The target is a Methanobacterium protein annotated as a nucleic acid binding OB-fold of the tRNA/helicase type, and the sequence here may be just one domain of it. The binder is a nanobody.

Target sequence: MVRRIQNNKNQGWEEVKDPEDSIWRPEAIGDEISGIYLCKETDVGIYHSNKYTLETDNGEVDVFGSAVLDKKFDDIPIGYEVKIIYQGEKPSKPPKKPFKLFQVFKRSVNPD

Starting nanobody: QVQLVESGGGVVQAGGSLRLSCAASGSIDGIKVMAWYRQAPGNVRRLVAAITSRGDMTNYEDSVRGRFTISRDNAENTVSLQMNSLKPEDTAIYYCNVVRRDRVTGRLEQSWGQGTQVTVSS

Predicted structure:
Amino acid sequence: MVRRIQNNKNQGWEEVKDPEDSIWRPEAIGDEISGIYLCKETDVGIYHSNKYTLETDNGEVDVFGSAVLDKKFDDIPIGYEVKIIYQGEKPSKPPKKPFKLFQVFKRSVNPD
Amino acid sequence: QVQLVESGGGVVQAGGSLRLSCAASGSIDGIKVMAWYRQAPGNVRRLVAAITSRGDMTNYEDSVRGRFTISRDNAENTVSLQMNSLKPEDTAIYYCNVVRRDRVTGRLEQSWGQGTQVTVSS
């Protein structure tokens, strides 16, 4: 008997993904994310980072902060639409790791 | 569809207080942001204050920080704006705004109230 995968797991079931699956991780220059800035959490994880939550068309996505992003988010009111575009990495003085660069845009939900 | 009804506007002397209220009804699931905007004559509509569904995070325009307080009622889908120490420059039409995720379309959509006039006389 050939088992056809029609197990009950696929009959209207949807996988609930791990929280890390909702983290924006840009890889290529030009990768972008946009959404409504919902909240900021401080002192997150083992690196004590800021974490910014955006409501995107595909649901909530978390963006981990960095020296670059934290400064830009300081100038963005919550409830605004935000777009972040990855611009690649720039070398740092050793032993520091290269840092990621971003172009960041903001607008109120009612742009006019 | 979300229906928004503002109330609480009026005329008040400088230094006075008003409390605006906005009740959301209809398709009120999935609300992500509730906000107050204002529009003075000859100007564009500008954000005054916003409150988000995530941890009730708030944001205020610099000119109202410390004087205005936005709040929401957990049970009533009502957003309020307590306006203290009012100045003539606060004179405007105040609009309620809601951003929600529409469960049917999956898209973020906004709704606006019809506006309520606030007039602050010197």

Residues are numbered sequentially along each chain, without an antibody numbering scheme. The site on the target spans strands and loops, with hydrophobic residues (Leu38, Cys39, Pro77, Ile78, Tyr80, Val109) alongside acidic ones (Glu41, Glu55, Asp57, Glu60). The starting nanobody, which is the first running best, meets it with all three CDRs and framework Leu47. Every structure and every change in binding below is computed, and none is measured in the lab.

## Trial 1: positions 54 and 59

The swaps are lysine in place of Arg54 and leucine in place of Asn59, both in CDR2. Judged against the running best, the variant's predicted hold on the target is looser.

Arg54 lies against the target's Leu38 and Cys39 and forms salt bridges with Glu41 and Glu60, while Asn59 rests on Pro77 and Ile78. The variant cannot be placed reliably, so its contacts are unknown. Lysine keeps the charge but lacks arginine's broad hydrogen-bonding head, and leucine removes a polar group. Either could matter.

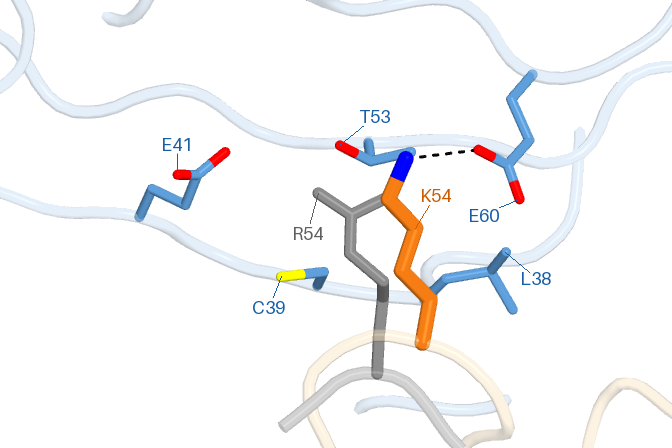
Lysine in place of Arg54 near the target's Leu38, Cys39, Glu41 and Glu60, with the old side chain gray, the new one orange and target residues blue. Here and below, any dashes link polar atoms that lie close in one sampled model; some don't hold up in repeat predictions, and the text doesn't count them.

## Trial 2: positions 57 and 106

Looking at tyrosine in place of Met57 (CDR2) and asparagine in place of Gly106 (CDR3), the predicted binding verdict is neutral.

Tyr57 keeps methionine's contacts with the target's Cys39 and Ile78 and also reaches Lys40. Gly106 only grazes the target's Asp57, whereas Asn106 hydrogen-bonds to its backbone. The added contacts bring no clear benefit, and neither swap is kept.

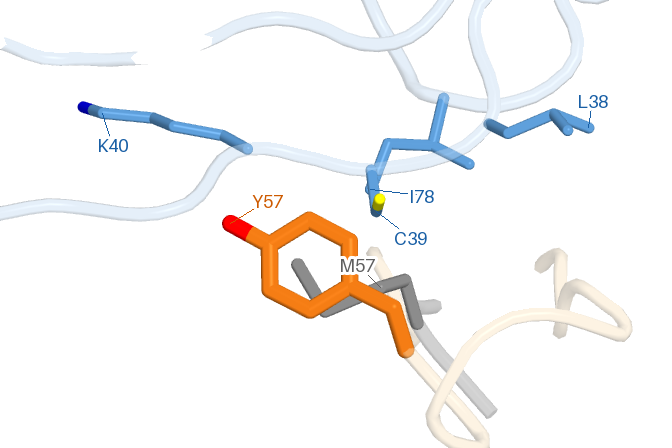
Tyrosine in place of Met57, with the target's Leu38, Cys39, Lys40 and Ile78.

## Trial 3: position 54

With leucine in place of Arg54, the nanobody is predicted to bind more loosely than the running best.

No trustworthy pose emerges. Leucine could in principle cover the target's Leu38 and Cys39, but it cannot pair with Glu41 or Glu60. In this CDR2, its shape apparently offers too little to make up for what arginine supplies.

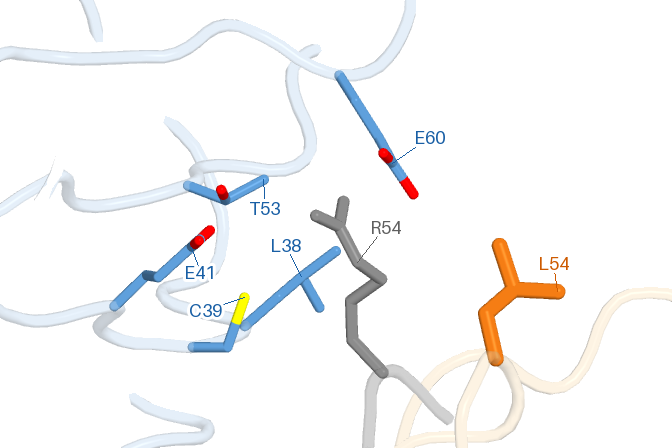
Leucine in place of Arg54, with the target's Leu38, Cys39, Glu41 and Glu60.

## Trial 4: positions 57 and 101

Against the running best, arginine in place of Met57 with phenylalanine in place of Arg101 likely loses on predicted binding.

Arg101 in CDR3 forms a salt bridge with the target's Glu55 and hydrogen-bonds to the backbone of Thr56 and Asp57. A phenyl ring can do neither. Arg57, meanwhile, brings charge to a position that touches the target's Cys39 and Ile78. The variant's pose is uncertain, and the two effects cannot be separated.

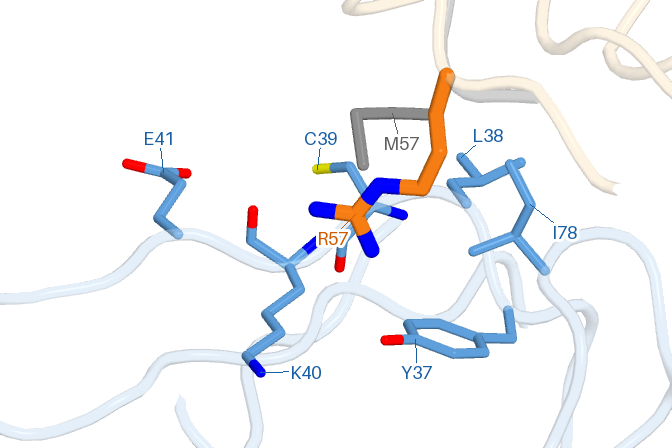
Arginine in place of Met57, laid onto the earlier design's pose, near the target's Cys39, Lys40 and Ile78.

## Trial 5: positions 32, 33 and 58

This trial puts tryptophan in place of Lys32, tyrosine in place of Val33 and tryptophan in place of Thr58. The modelled hold on the target is looser than the running best's.

Lys32 in CDR1 has a salt bridge with the target's Glu55, which tryptophan cannot form. Val33 brushes the target's Ile36, Leu38 and Gly79, and Thr58 brushes Ile78. With no dependable pose to inspect, lost charge and crowding by the large rings are both plausible causes.

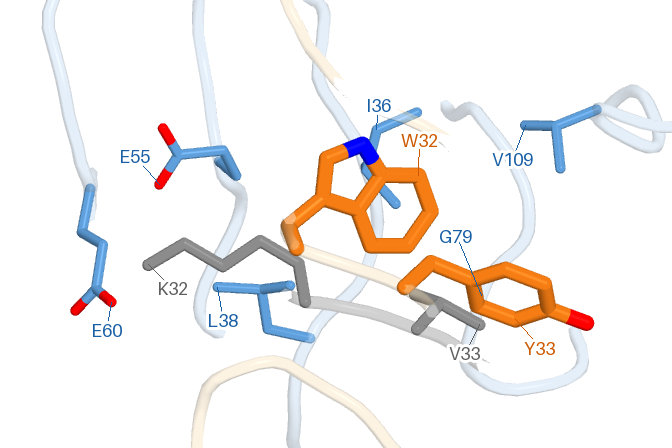
Tryptophan in place of Lys32 and tyrosine in place of Val33, with the target's Ile36, Leu38, Glu55, Glu60 and Gly79.

## Trial 6: position 59

For aspartate in place of Asn59, the computed verdict on binding is neutral.

Asp59 stays against the target's Ile78 and gains a hydrogen bond to its backbone. It gives up the contact with Pro77, which the nanobody's Leu47 picks up. The position seems to accept either small polar side chain, and the running best keeps Asn59.

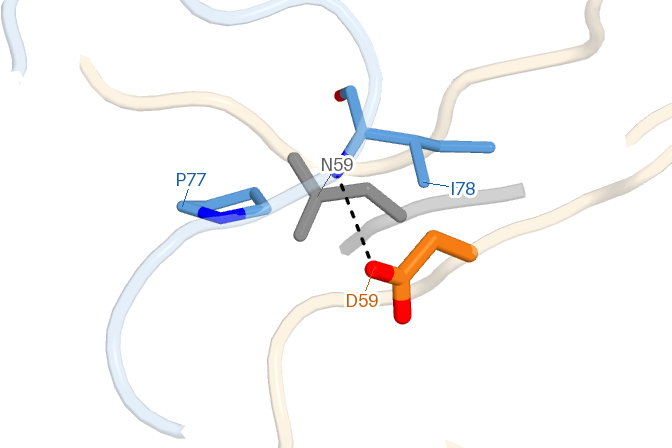
Aspartate in place of Asn59, with the target's Pro77 and Ile78.

## Trial 7: positions 32, 54 and 108

With arginine in place of Lys32, glycine in place of Arg54 and proline in place of Leu108, the nanobody is expected to bind more loosely.

The variant has no well-defined placement. Arg32 preserves a positive charge, but Gly54 has no side chain to offer the target's Leu38 and Cys39 or the nearby glutamates. Proline may also bend CDR3 where Leu108 leans on the target's Glu55. No single swap can be blamed.

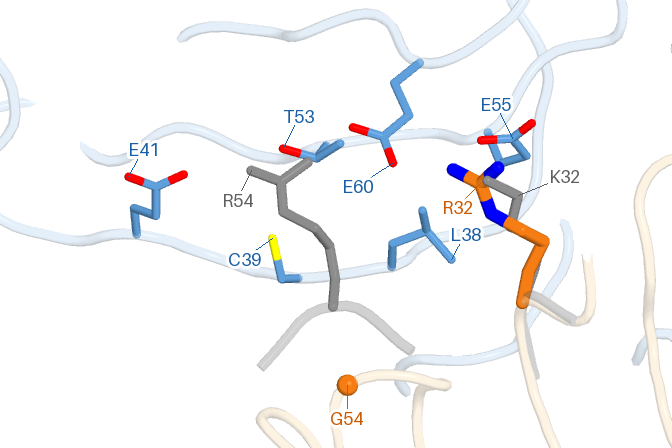
Glycine in place of Arg54 and arginine in place of Lys32, laid onto the earlier design's pose, near the target's Leu38, Cys39, Glu55 and Glu60.

## Trial 8: positions 33 and 108

Against the running best, threonine in place of Val33 with lysine in place of Leu108 likely loses on computed binding.

Both swaps make a hydrophobic position more polar. Lysine might seem a natural partner for the target's Glu55, but the nanobody's Lys32 and Arg101 already pair with it, so another positive charge may be unwelcome. That remains a guess, since the pose is unresolved and Thr33 could contribute.

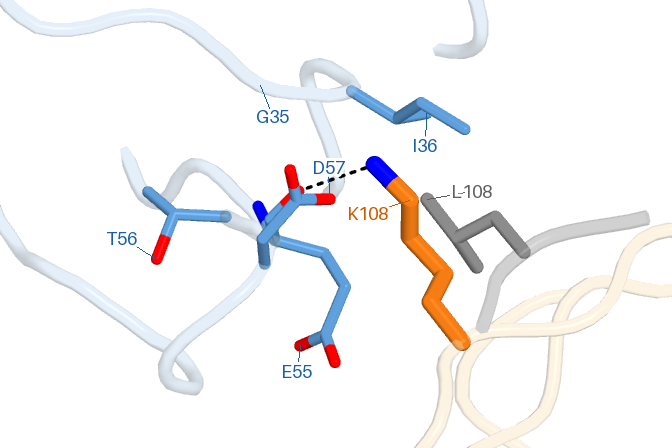
Lysine in place of Leu108, with the target's Ile36, Glu55, Thr56 and Asp57.

## Trial 9: positions 52, 101 and 110

The swaps are tyrosine in place of Thr52, tyrosine in place of Arg101 and glutamate in place of Gln110. Judged against the running best, the predicted hold is looser.

Thr52 sits against the target's Leu38 and Ile78 and hydrogen-bonds to the Leu38 backbone, a close approach that may leave no room for a ring. Tyr101 cannot make the salt bridge with Glu55, and Glu110 adds charge where glutamine touches the target's Val109. No credible pose is available to distinguish these possibilities.

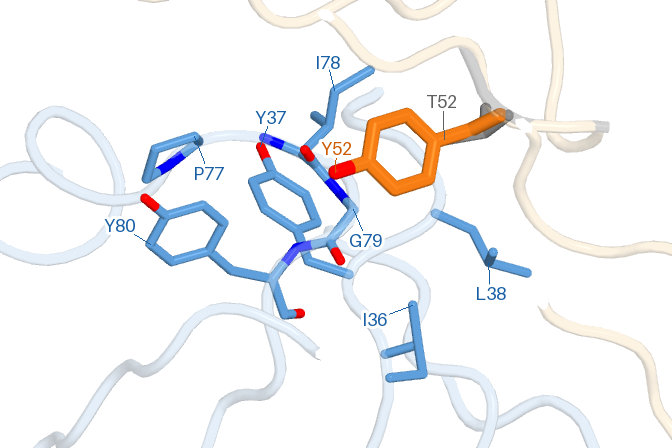
Tyrosine in place of Thr52, laid onto the earlier design's pose, near the target's Leu38, Ile78 and Gly79.

## Trial 10: positions 52 and 110

Looking at serine in place of Thr52 and asparagine in place of Gln110, the predicted binding verdict is favorable.

Ser52 keeps the hydrogen bond to the target's Leu38 backbone but sheds threonine's packing against Leu38 and Ile78. Asn110 still touches Val109. Elsewhere, Leu47 gains the target's Pro77, Met57 gains Lys40, and Asn59 bonds to the Ile78 backbone, while Arg54 loses its salt bridge with Glu41. The smaller side chains may let the nanobody settle more comfortably, though neither is tested alone. Both swaps enter the running best.

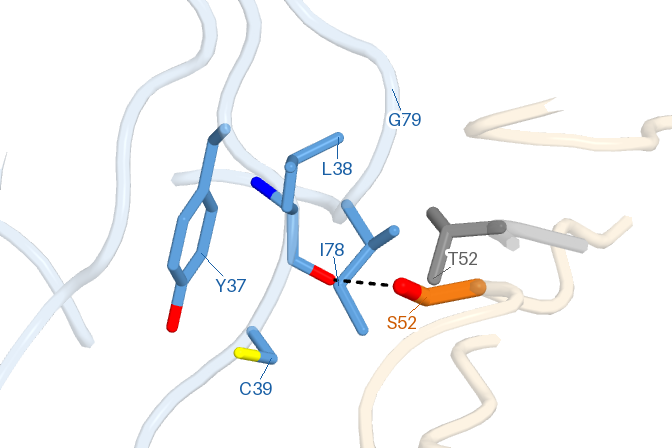
Serine in place of Thr52, with the target's Leu38, Cys39 and Ile78.

## Trial 11: positions 32, 52 and 110

With tyrosine in place of Lys32, glycine in place of Ser52 and aspartate in place of Asn110, the nanobody is predicted to bind far more loosely.

In the running best, Lys32 pairs with both Glu55 and Glu60 of the target. Tyrosine removes that charge, glycine removes the hydroxyl beside the Leu38 backbone, and aspartate puts a charge next to Val109. The variant finds no convincing pose, and the losses may compound.

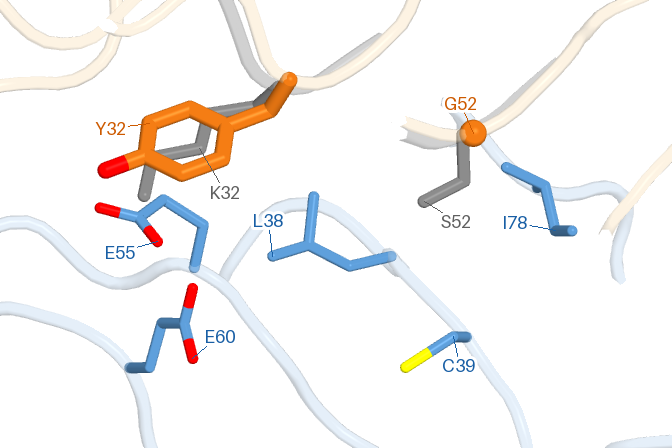
Tyrosine in place of Lys32 and glycine in place of Ser52, laid onto the earlier design's pose, near the target's Leu38, Glu55 and Glu60.

## Trial 12: position 53

Against the running best, aspartate in place of Ser53 likely loses on modelled binding.

Neither residue makes lasting contact with the target, so the contacts do not explain this. A changed CDR2 shape or longer-range repulsion from the acidic site is possible.

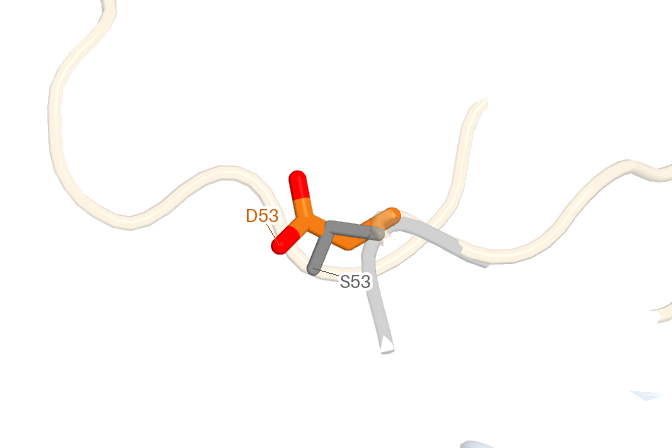
Aspartate in place of Ser53, with no target residue close enough to be drawn.

## Trial 13: positions 33, 52 and 54

This trial puts methionine in place of Val33, tyrosine in place of Ser52 and alanine in place of Arg54. The variant's predicted hold is far looser than the running best's.

Val33 lies against the target's Gly79 and Ser52 bonds to the Leu38 backbone, so both swaps add bulk close to the target's main chain. Ala54 gives up the salt bridge with Glu60 and offers Cys39 little surface. The pose is unreliable, but crowding at position 52 would fit both tyrosine trials there.

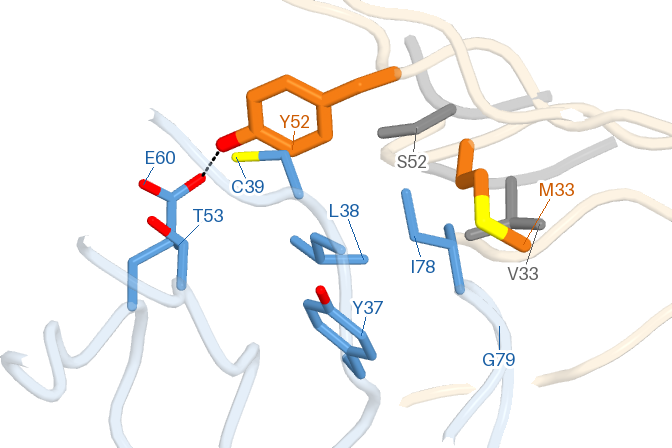
Tyrosine in place of Ser52 and methionine in place of Val33, with the target's Leu38, Ile78 and Gly79.

## Trial 14: positions 54, 57 and 99

For valine in place of Arg54, alanine in place of Met57 and isoleucine in place of Val99, the computed binding verdict is strongly favorable.

Val54 loses the salt bridge with the target's Glu60 but covers Leu38 as well as Cys39. Ala57 only skims the surface where methionine met Cys39, Lys40 and Ile78. In CDR3, the larger Ile99 turns glancing contacts with Ile36 and Val109 into real packing.

Position 54 evidently need not be charged. Leucine, glycine and alanine appeared there in poorer variants, so valine's compact branched shape may suit it, or the accompanying swaps may make the difference. All three swaps are carried forward and share the credit.

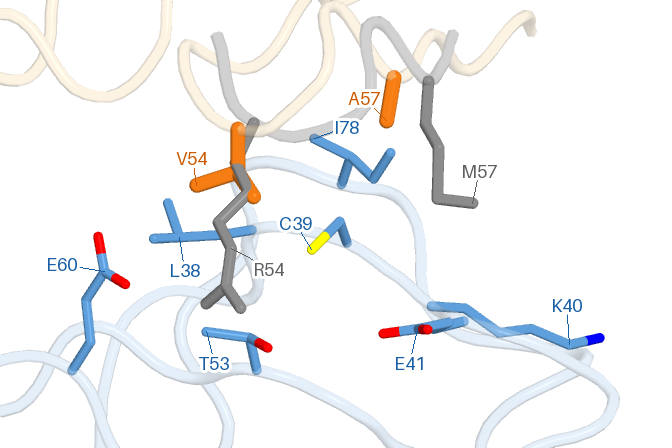
Valine in place of Arg54 and alanine in place of Met57, with the target's Leu38, Cys39, Glu60 and Ile78.

## Trial 15: positions 32 and 108

With histidine in place of Lys32 and asparagine in place of Leu108, the nanobody is expected to bind far more loosely than the running best.

Both original residues touch the target's Glu55, and Lys32 forms salt bridges with it and Glu60. Histidine is shorter and mostly neutral, while asparagine lacks leucine's nonpolar surface. No pose can be trusted, but weakened contact around Glu55 is a reasonable inference.

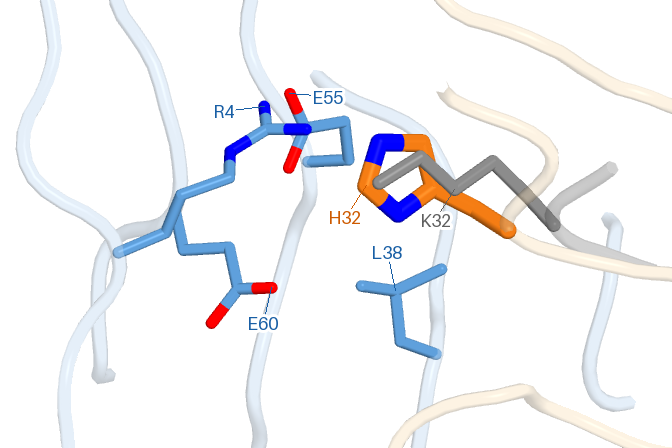
Histidine in place of Lys32, with the target's Leu38, Glu55 and Glu60.

## Trial 16: positions 57, 59 and 97

Against the running best, glycine in place of Ala57, aspartate in place of Asn59 and histidine in place of Asn97 together likely tie on predicted binding.

Gly57 only grazes the target's Ile78, Asp59 reproduces asparagine's contacts with Pro77 and Ile78, and His97 presses more fully on Val109. Elsewhere, Lys32 gains the target's Leu38, and Val33 and Ser52 gain Ile78. However, Val54 leaves Cys39, Ile99 leaves Val109, and Asn110 loses a hydrogen bond to the Val109 backbone. Gains and losses appear to cancel, and the swaps are not kept.

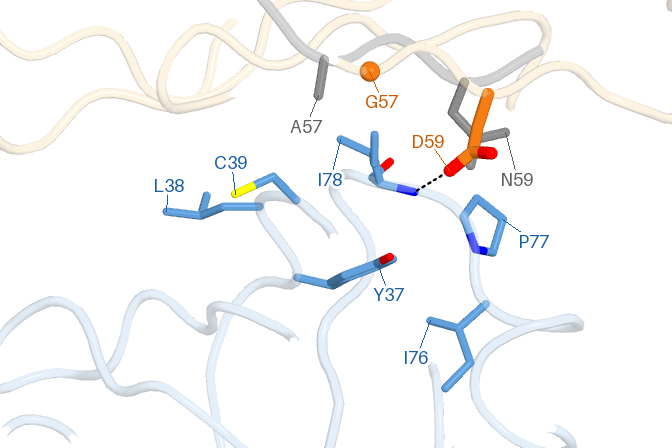
Aspartate in place of Asn59 and glycine in place of Ala57, with the target's Leu38, Cys39, Pro77 and Ile78.

## Trial 17: position 55

The swap is lysine in place of Gly55 in CDR2. Judged against the running best, the variant's predicted hold on the target is firmer.

Gly55 has no stable contact, whereas Lys55 lies along the target's Cys39 and Glu41. Ser52 gains packing with Leu38 and Ala57 with Cys39, although Asn59 loses its bond to the Ile78 backbone. The gain plausibly comes from fuller coverage of this strand. The positive charge may also suit Glu41, but no salt bridge appears. The swap is kept.

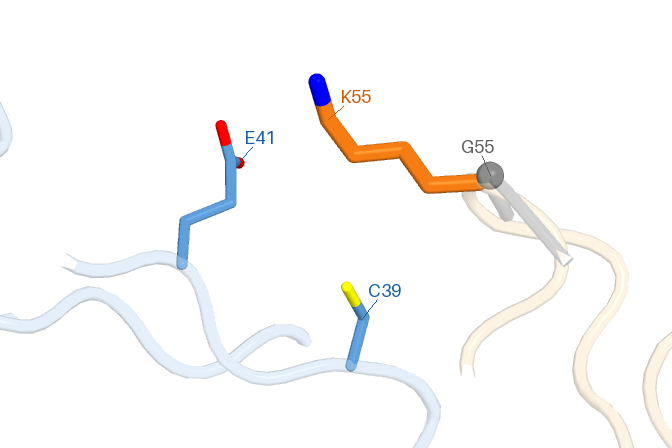
Lysine in place of Gly55, with the target's Cys39 and Glu41.

## The overall best design

The variant from trial 17 is the overall best, with a confidently modelled interface and far better predicted binding than the start. It carries Ser52, Val54, Lys55, Ala57, Ile99 and Asn110.

Final nanobody: QVQLVESGGGVVQAGGSLRLSCAASGSIDGIKVMAWYRQAPGNVRRLVAAISSVKDATNYEDSVRGRFTISRDNAENTVSLQMNSLKPEDTAIYYCNVIRRDRVTGRLENSWGQGTQVTVSS

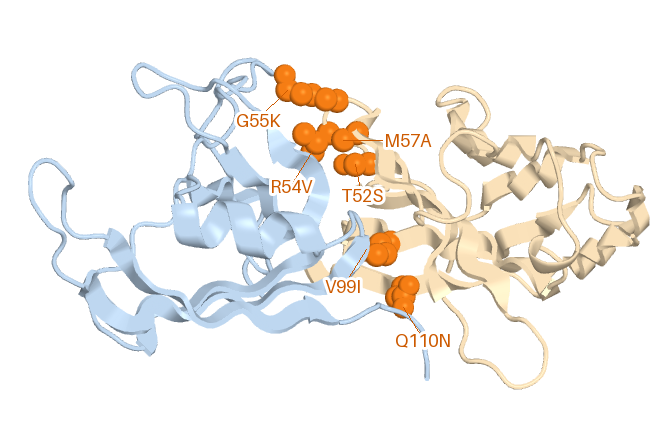
The whole final complex, with the target pale blue, the binder pale orange and the side chains that differ from the start as orange spheres.

## What this target wants

The predictions favor long, positively charged side chains facing the target's acidic patch. The nanobody's Lys32 pairs with Glu55 and Glu60, Arg101 engages Glu55 and the backbone of Thr56 and Asp57, and Leu108 packs alongside. Every variant altering these positions fares worse, though always with other swaps present.

Along the target's Leu38 and Cys39, the predictions favor a compact CDR2: a small hydroxyl at 52 for the backbone hydrogen bond, valine at 54 together with alanine at 57, and lysine at 55 reaching Glu41. Position 59 accepts asparagine or aspartate beside Ile78.

The remaining surface appears to suit close, uncharged packing. The nanobody's Val33, Leu47 and Ala50 cover the stretch from Pro77 to Tyr80, Ile99 meets Ile36 and Val109, and Asn110 bonds to the Val109 backbone. Framework Arg45 and Trp112 add contacts with the target's Asn110 and Pro111.

The predictions argue against aspartate at 53 and, less directly because the swaps come in groups, against rings at 32, 52 or 101, replacing Val33, and acidic residues at 110.